The target was a bacterial CGGC domain protein, and the binder was a 122-residue nanobody.

Target sequence: MSKLVVVIQCDIVTKRCSGYACMNTFVNRKDTFADYPPDTRFLMMTCGCCCGAGLSAKLENLAKKLKKYGDAKENVTIHFASCIVSDSYHRPPCPFRNYMAQIIERKGYPLVHGTYISRMTEEKRKQGTYHAL

Starting nanobody: QVQLQESGGGLVQPGGSLTLSCAASGYTEYIDMYGWFRQAPGKENEGVAAIVVDTGRTTYADSVKGRFTISRDNAKDTVYLRMNSLKPEDTAIYYCASLAYDDDRDYYYYYWGQGTQVTVSS

Co-folded model of the target and the binder:
Amino acid sequence: MSKLVVVIQCDIVTKRCSGYACMNTFVNRKDTFADYPPDTRFLMMTCGCCCGAGLSAKLENLAKKLKKYGDAKENVTIHFASCIVSDSYHRPPCPFRNYMAQIIERKGYPLVHGTYISRMTEEKRKQGTYHAL
Amino acid sequence: QVQLQESGGGLVQPGGSLTLSCAASGYTEYIDMYGWFRQAPGKENEGVAAIVVDTGRTTYADSVKGRFTISRDNAKDTVYLRMNSLKPEDTAIYYCASLAYDDDRDYYYYYWGQGTQVTVSS
């Protein structure tokens, strides 16, 4: 069975974000997706609300479905979407990202931080100039 | 844009209580979440509590669950953090933040207040 990339998007952001940029970046094998084989599969889901409240249950459901459809957990790589891990002008990354990362690790999945990469945000992070205005 | 102003910090003995307030102004209709975060000296920011505007759903970091309560006044753009059973490890600068949509940049952004000091003396 081919690799599966699972993108976890911030639940709050999905009120307004369609997820298109994450999908388009994956399809074009850009940024954090550059090294995935052409037959890699794609799934988006949400974090399940702040503080990781629903994430464990979502990952348990994923594991059950993988087994049901003859897929292997070892083929899965999880990405935090850039809305969770990237900062930009007036924001830090999600304050619960470390807690959610621990949940993902305990469930046995590798985790990559990010989807698309903003050049401006990366420059500010490298320069140490991120701050609230 | 959005401006946030915290109040209610101070010095308190272990086991004591404080309530922090955060008044939001500006384009508050774009705010989908309010949160409280804290930073102790030499440590990274730690999320404390969050409230989702549309549903009123609240979430808490494990370290404060059962002791802290976040709430929002629906008639005002004000959020509160009621802190009970305070411990010395709760000593930090507490920041109010909001997660708001910026349609010019097509991104969600946090806006931060200036912070309010909470000191739990030992």

The site on the target took in a helical stretch from Ile12 to Arg16, a cysteine-rich loop around Cys50, and a loop from Tyr89 to Phe96 with the helix following it. Numbering runs sequentially along each chain, without an antibody scheme. Every structure and binding outcome here came from computational prediction, not from measurement.

## Variant 1: D32E and L99I

In the binder's CDR1, Asp32 lay against target Lys15 and formed a salt bridge with Arg16, while Leu99 in CDR3 touched target Ile12. The D32E, L99I variant was predicted to be a stronger binder than the starting design, and became the incumbent.

Glu32 made salt bridges with both basic residues, plausibly thanks to its longer reach, and Ile99 kept the Ile12 contact. The pose also shifted, and neither replacement could be credited alone.

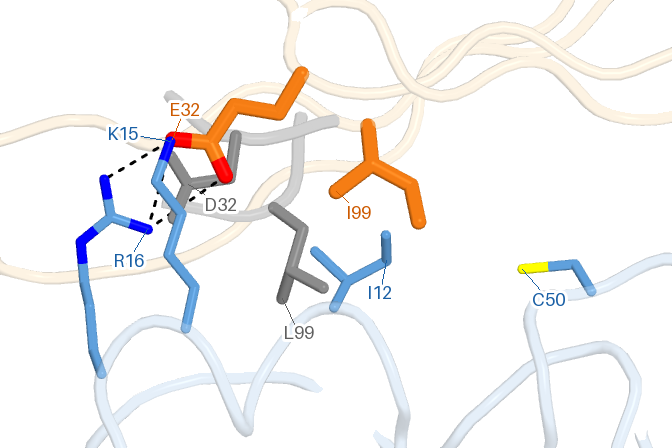
D32E and L99I near target Ile12, Lys15, Arg16 and Cys50, with old side chains gray, new ones orange and target residues blue. Throughout, dashed lines are the polar contacts of just the one model drawn; only those that persist from model to model count as bonds in the text.

## Variant 2: Y108L

Binder Tyr108 in CDR3 nestled against target Ile12, Val13 and Arg91, and hydrogen-bonded to Arg16 and the backbones of Ile12 and His90. In the modelled complex, Y108L was a strongly affinity-reducing change.

No reliable pose emerged. Leucine has neither the broad ring nor the hydroxyl, which had probably helped tie the target's helix and loop contacts together.

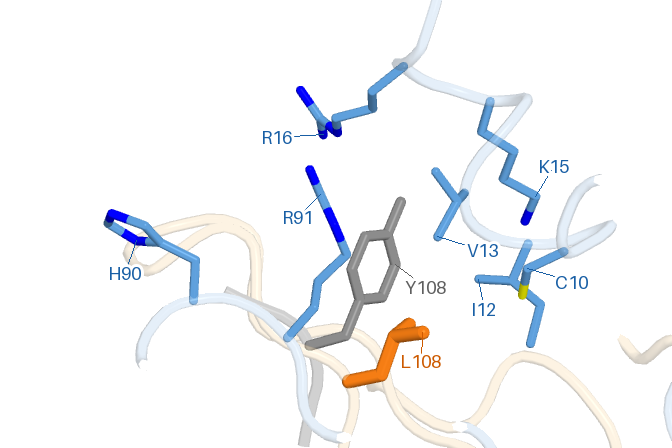
Y108L among target Ile12, Val13, Arg16, His90 and Arg91.

## Variant 3: A50S

Binder Ala50 in CDR2 only grazed target Cys49 and Cys51. Basically, A50S pushed predicted binding nowhere, and the incumbent stayed.

Ser50 brushed target Cys49 and Cys50 just as lightly. An added hydroxyl with no evident partner apparently offered little.

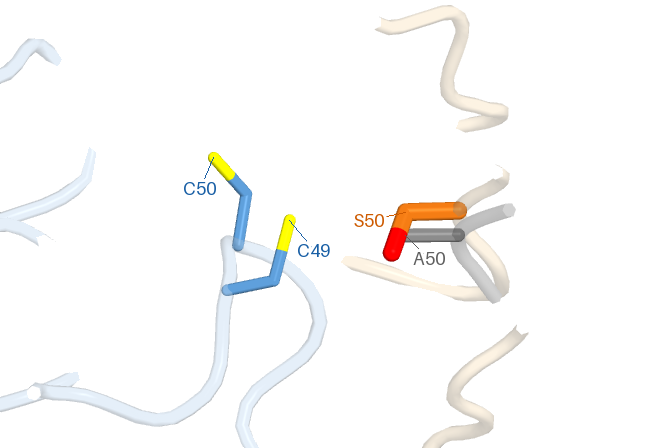
A50S beside target Cys49 and Cys50.

## Variant 4: Y107R

Binder Tyr107 in CDR3 lay along the target loop from Tyr89 to Pro92 and hydrogen-bonded to Asp87. In the Y107R variant, the binder's predicted hold on the target was stronger, making this the new incumbent.

Arg107 concentrated on target Tyr89, resting against it and hydrogen-bonding to its backbone. Binder Arg105 also gained a backbone hydrogen bond to Tyr89. Better anchoring of CDR3 there may have outweighed the loss of the tyrosine's wider contacts.

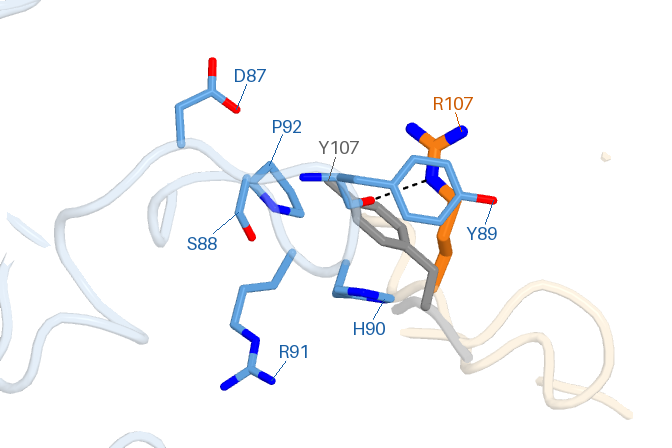
Y107R along the target loop from Asp87 to Pro92.

## Variant 5: A50S

In the current incumbent, binder Ala50 rested against target Cys49. When the binder took on A50S in this background, its predicted engagement was essentially preserved, and the replacement was not kept.

Ser50 skimmed target Cys49, Cys50 and Cys51. Again, exchanging one small side chain for another seemed to matter little.

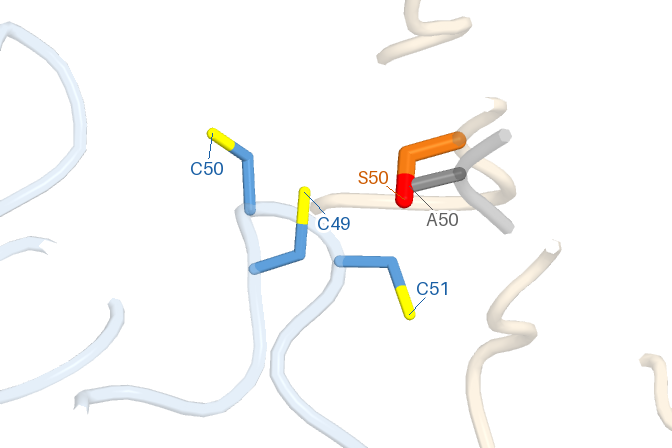
A50S next to target Cys49, Cys50 and Cys51.

## Variant 6: A50I and Y101D

Binder Ala50 touched target Cys49, and Tyr101 in CDR3 leaned on target Arg16. The A50I, Y101D variant was predicted to be a far weaker binder than the incumbent.

It yielded no trustworthy pose. Aspartate might look a natural partner for arginine, but it removed the ring that had lain against it. Branched isoleucine may also have fitted poorly, and the two effects could not be separated.

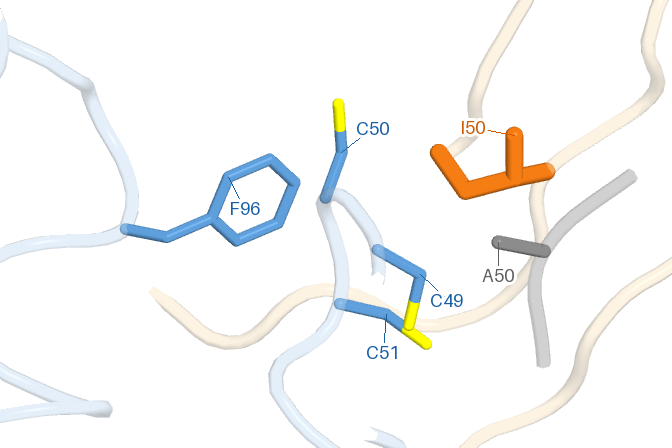
A50I near target Cys49, Cys50, Cys51 and Phe96.

## Variant 7: I99L and R107I

Binder Ile99 contacted target Ile12 and Cys50, while Arg107 held target Tyr89 through packing and a hydrogen bond. Together, I99L and R107I sharply reduced predicted affinity.

The pose moved, Leu99 kept only Ile12, and Ile107 touched target His90 instead of Tyr89. Binder Arg105 lost its bond to Tyr89 too. Isoleucine's side chain cannot hydrogen-bond, which plausibly loosened this anchor, though Leu99 may have contributed.

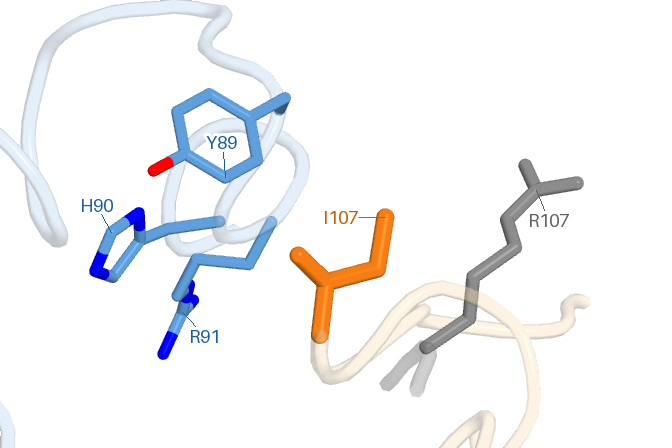
R107I beside target Tyr89, His90 and Arg91.

## Variant 8: R57N and R107Q

Binder Arg57 in CDR2 formed a salt bridge with target Asp11, and Arg107 gripped target Tyr89. The R57N, R107Q pair pushed predicted binding steeply downward.

Asn57 found no stable partner. Gln107 reproduced arginine's contacts with Tyr89, although the neighbouring bond from binder Arg105 disappeared. Losing the salt bridge could have been costly, and keeping position 107's hydrogen bond evidently did not suffice.

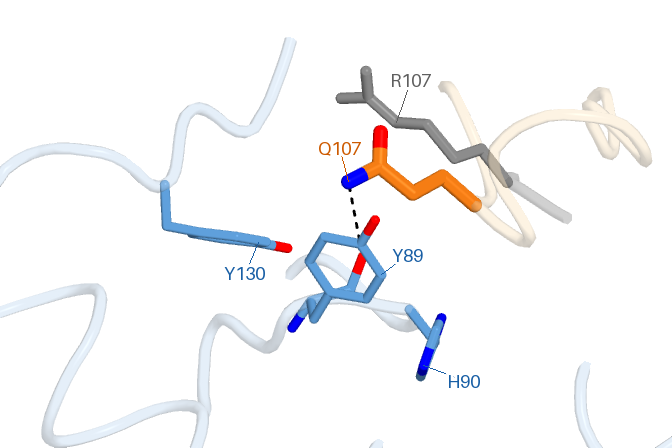
R107Q near target Tyr89, His90 and Tyr130.

## Variant 9: Y101L

Binder Tyr101 lay against target Arg16. In the Y101L variant, the binder's computed hold was much weaker.

Leu101 still touched Arg16, but the pose shifted and binder Glu32 lost its salt bridge to that residue. An aromatic face can interact favorably with arginine's charged group in a way leucine cannot, which would also fit the earlier Y101D result.

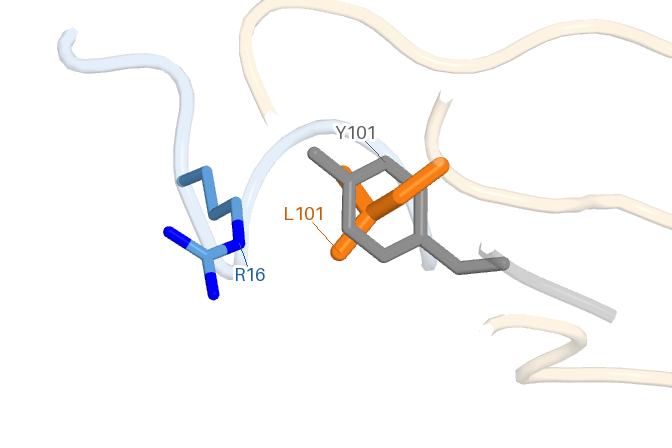
Y101L against target Arg16.

## Variant 10: A50F and T59D

In CDR2, binder Ala50 touched target Cys49, and Thr59 touched target Ala53. With A50F and T59D, the binder's predicted engagement was enhanced, and this variant became the incumbent.

Phe50 reached target Cys50, Cys51 and Phe96. Asp59 settled against target Cys49 and Cys51, hydrogen-bonding to the latter's backbone, and binder framework residue Glu44 picked up target Asn98 and Tyr99. The ring probably filled a nonpolar space while the carboxylate secured the loop, but this variant could not apportion the credit.

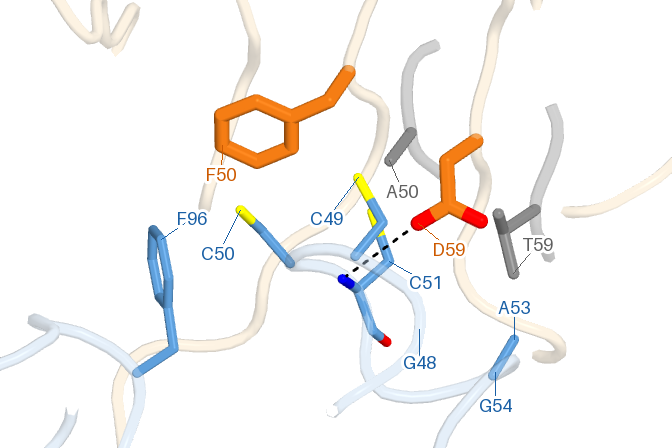
A50F and T59D around target Cys49, Cys50, Cys51, Ala53 and Phe96.

## Variant 11: R107K and Y110V

Binder Arg107 now contacted target Tyr89 and His90, still bonding to the Tyr89 backbone. Tyr110 in CDR3 covered target Arg91, Pro92 and Pro95 and hydrogen-bonded to Arg91. The R107K, Y110V variant was expected to bind far more weakly than the incumbent.

Lys107 kept the charge and packing but lost the hydrogen bond, and Val110 hardly reached Pro92. Aromatic rings sit well on prolines, so either loss could have mattered.

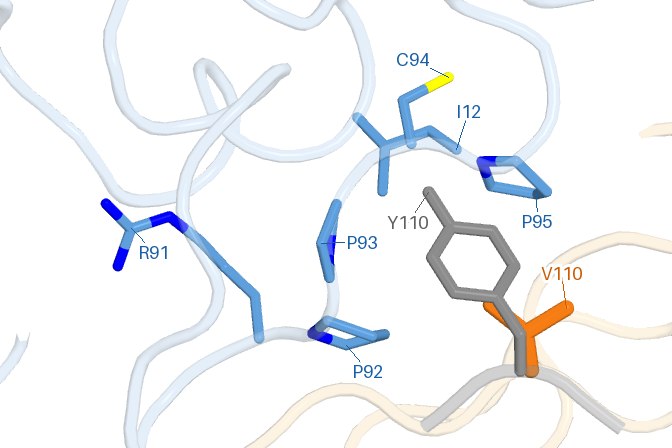
Y110V near target Arg91, Pro92 and Pro95.

## Variant 12: D59T and R107D

Binder Asp59 met target Cys49 and Cys51, and Arg107 met target Tyr89 and His90, each hydrogen-bonding to the target's backbone. Combining D59T and R107D was a heavily affinity-reducing change in the prediction.

No dependable pose was found. Threonine had been tolerated at 59 in earlier designs, casting suspicion on the shortening and charge reversal at 107, though that was not isolated.

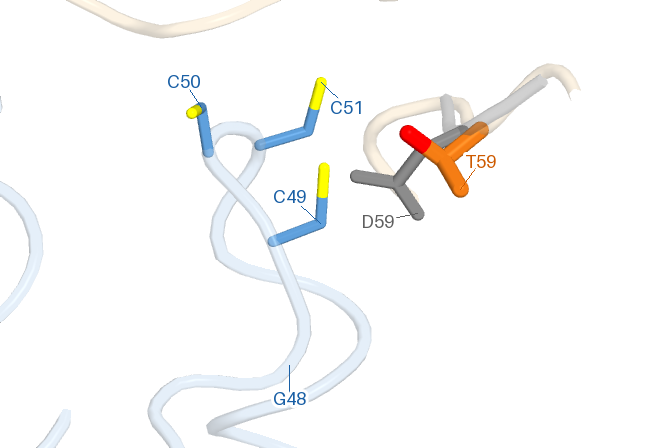
D59T laid onto the earlier design's pose, beside target Gly48 to Cys51.

## Variant 13: D59L

Binder Asp59 sat against target Cys49 and Cys51 and hydrogen-bonded to the Cys51 backbone. On its own, D59L pushed predicted binding downward.

Leu59 retained only the Cys49 contact. Since leucine is similarly branched but nonpolar, the result suggested that the backbone hydrogen bond was useful.

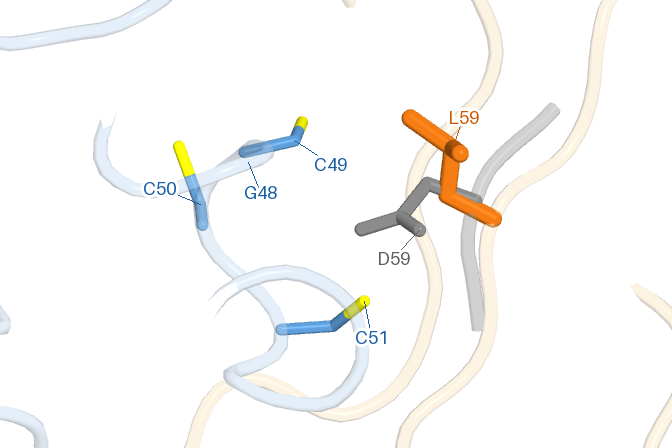
D59L beside target Gly48 to Cys51.

## Variant 14: R107Y and Y108F

Binder Arg107 engaged target Tyr89 and His90. Tyr108 touched target Ile12, Val13 and Arg91, with a hydrogen bond to Arg16 and a backbone pairing with His90. In the R107Y, Y108F variant, the modelled hold was weaker.

Tyr107 regained its broad loop contacts and its bond to target Asp87, but binder Arg105 and Asp106 lost their backbone bonds to the loop. Phe108 kept much of the packing without the Arg16 hydrogen bond. The drop was milder than with Y108L, hinting that the ring mattered, while the hydroxyl's own worth stayed unresolved.

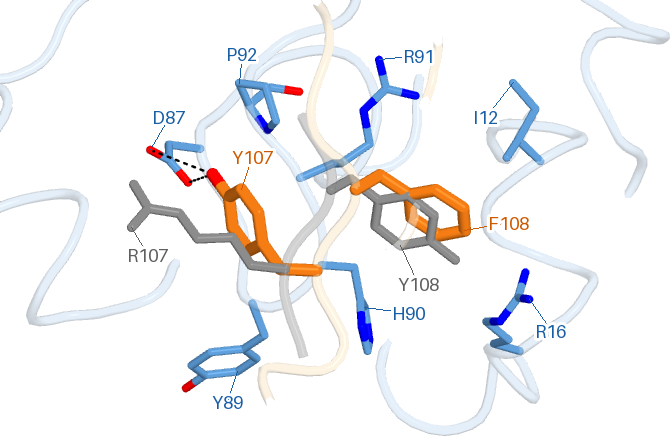
R107Y and Y108F among target Ile12, Arg16, Asp87 and Tyr89 to Pro92.

## Variant 15: F50A and R107Y

Binder Phe50 contacted target Cys50, Cys51 and Phe96, and Arg107 held target Tyr89 and His90. When the binder took on F50A and R107Y, its predicted engagement was impaired.

Ala50 made only glancing contact with the cysteine loop, and binder Glu44 let go of target Asn98 and Tyr99. Tyr107 spread along its loop without the Tyr89 backbone bond. Both reversions may have contributed, though their shares were unknown.

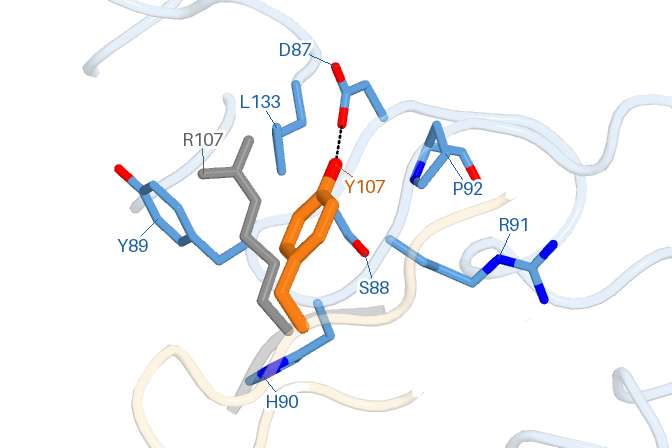
R107Y along target Asp87 to Pro92.

## The best design and what the target wanted

Variant 10 was the best overall, carrying D32E, A50F, T59D, L99I and Y107R. It was predicted to bind far better than the start, with a confidently modelled interface.

Final nanobody: QVQLQESGGGLVQPGGSLTLSCAASGYTEYIEMYGWFRQAPGKENEGVAFIVVDTGRTDYADSVKGRFTISRDNAKDTVYLRMNSLKPEDTAIYYCASIAYDDDRDRYYYYWGQGTQVTVSS

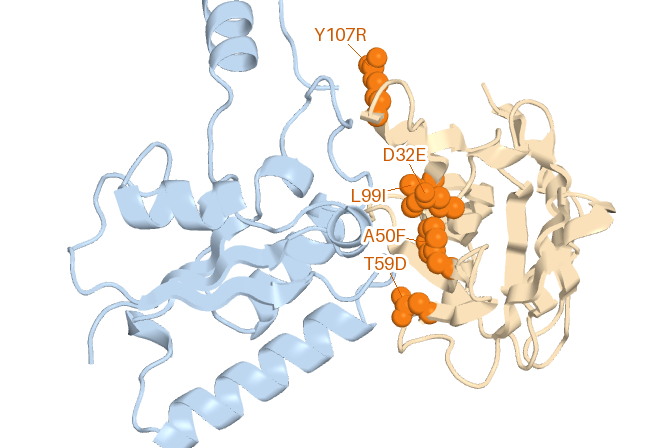
The final complex, with the target pale blue, the binder pale orange and side chains differing from the start as orange spheres.

At the target's Ile12 to Arg16 stretch, the predictions favored aromatic rings at binder positions 101 and 108, where leucine was very costly. Binder Glu32 complemented target Lys15 and Arg16, and Ile99 covered target Ile12, though those two arrived together.

Along the target's Tyr89 to Pro95 loop, they favored arginine at binder 107, bonded to the Tyr89 backbone, over a tyrosine that touched more residues. Binder Tyr110 covered the target's prolines, although its value was never tested alone.

At the target's cysteine loop, they favored a hydrogen-bond acceptor such as aspartate at binder 59, paired with phenylalanine at 50 reaching target Phe96. The predictions argued against trading interface tyrosines for smaller aliphatic residues, putting leucine at 59, or giving up Arg107, since every variant that replaced it fared worse, albeit always alongside another replacement.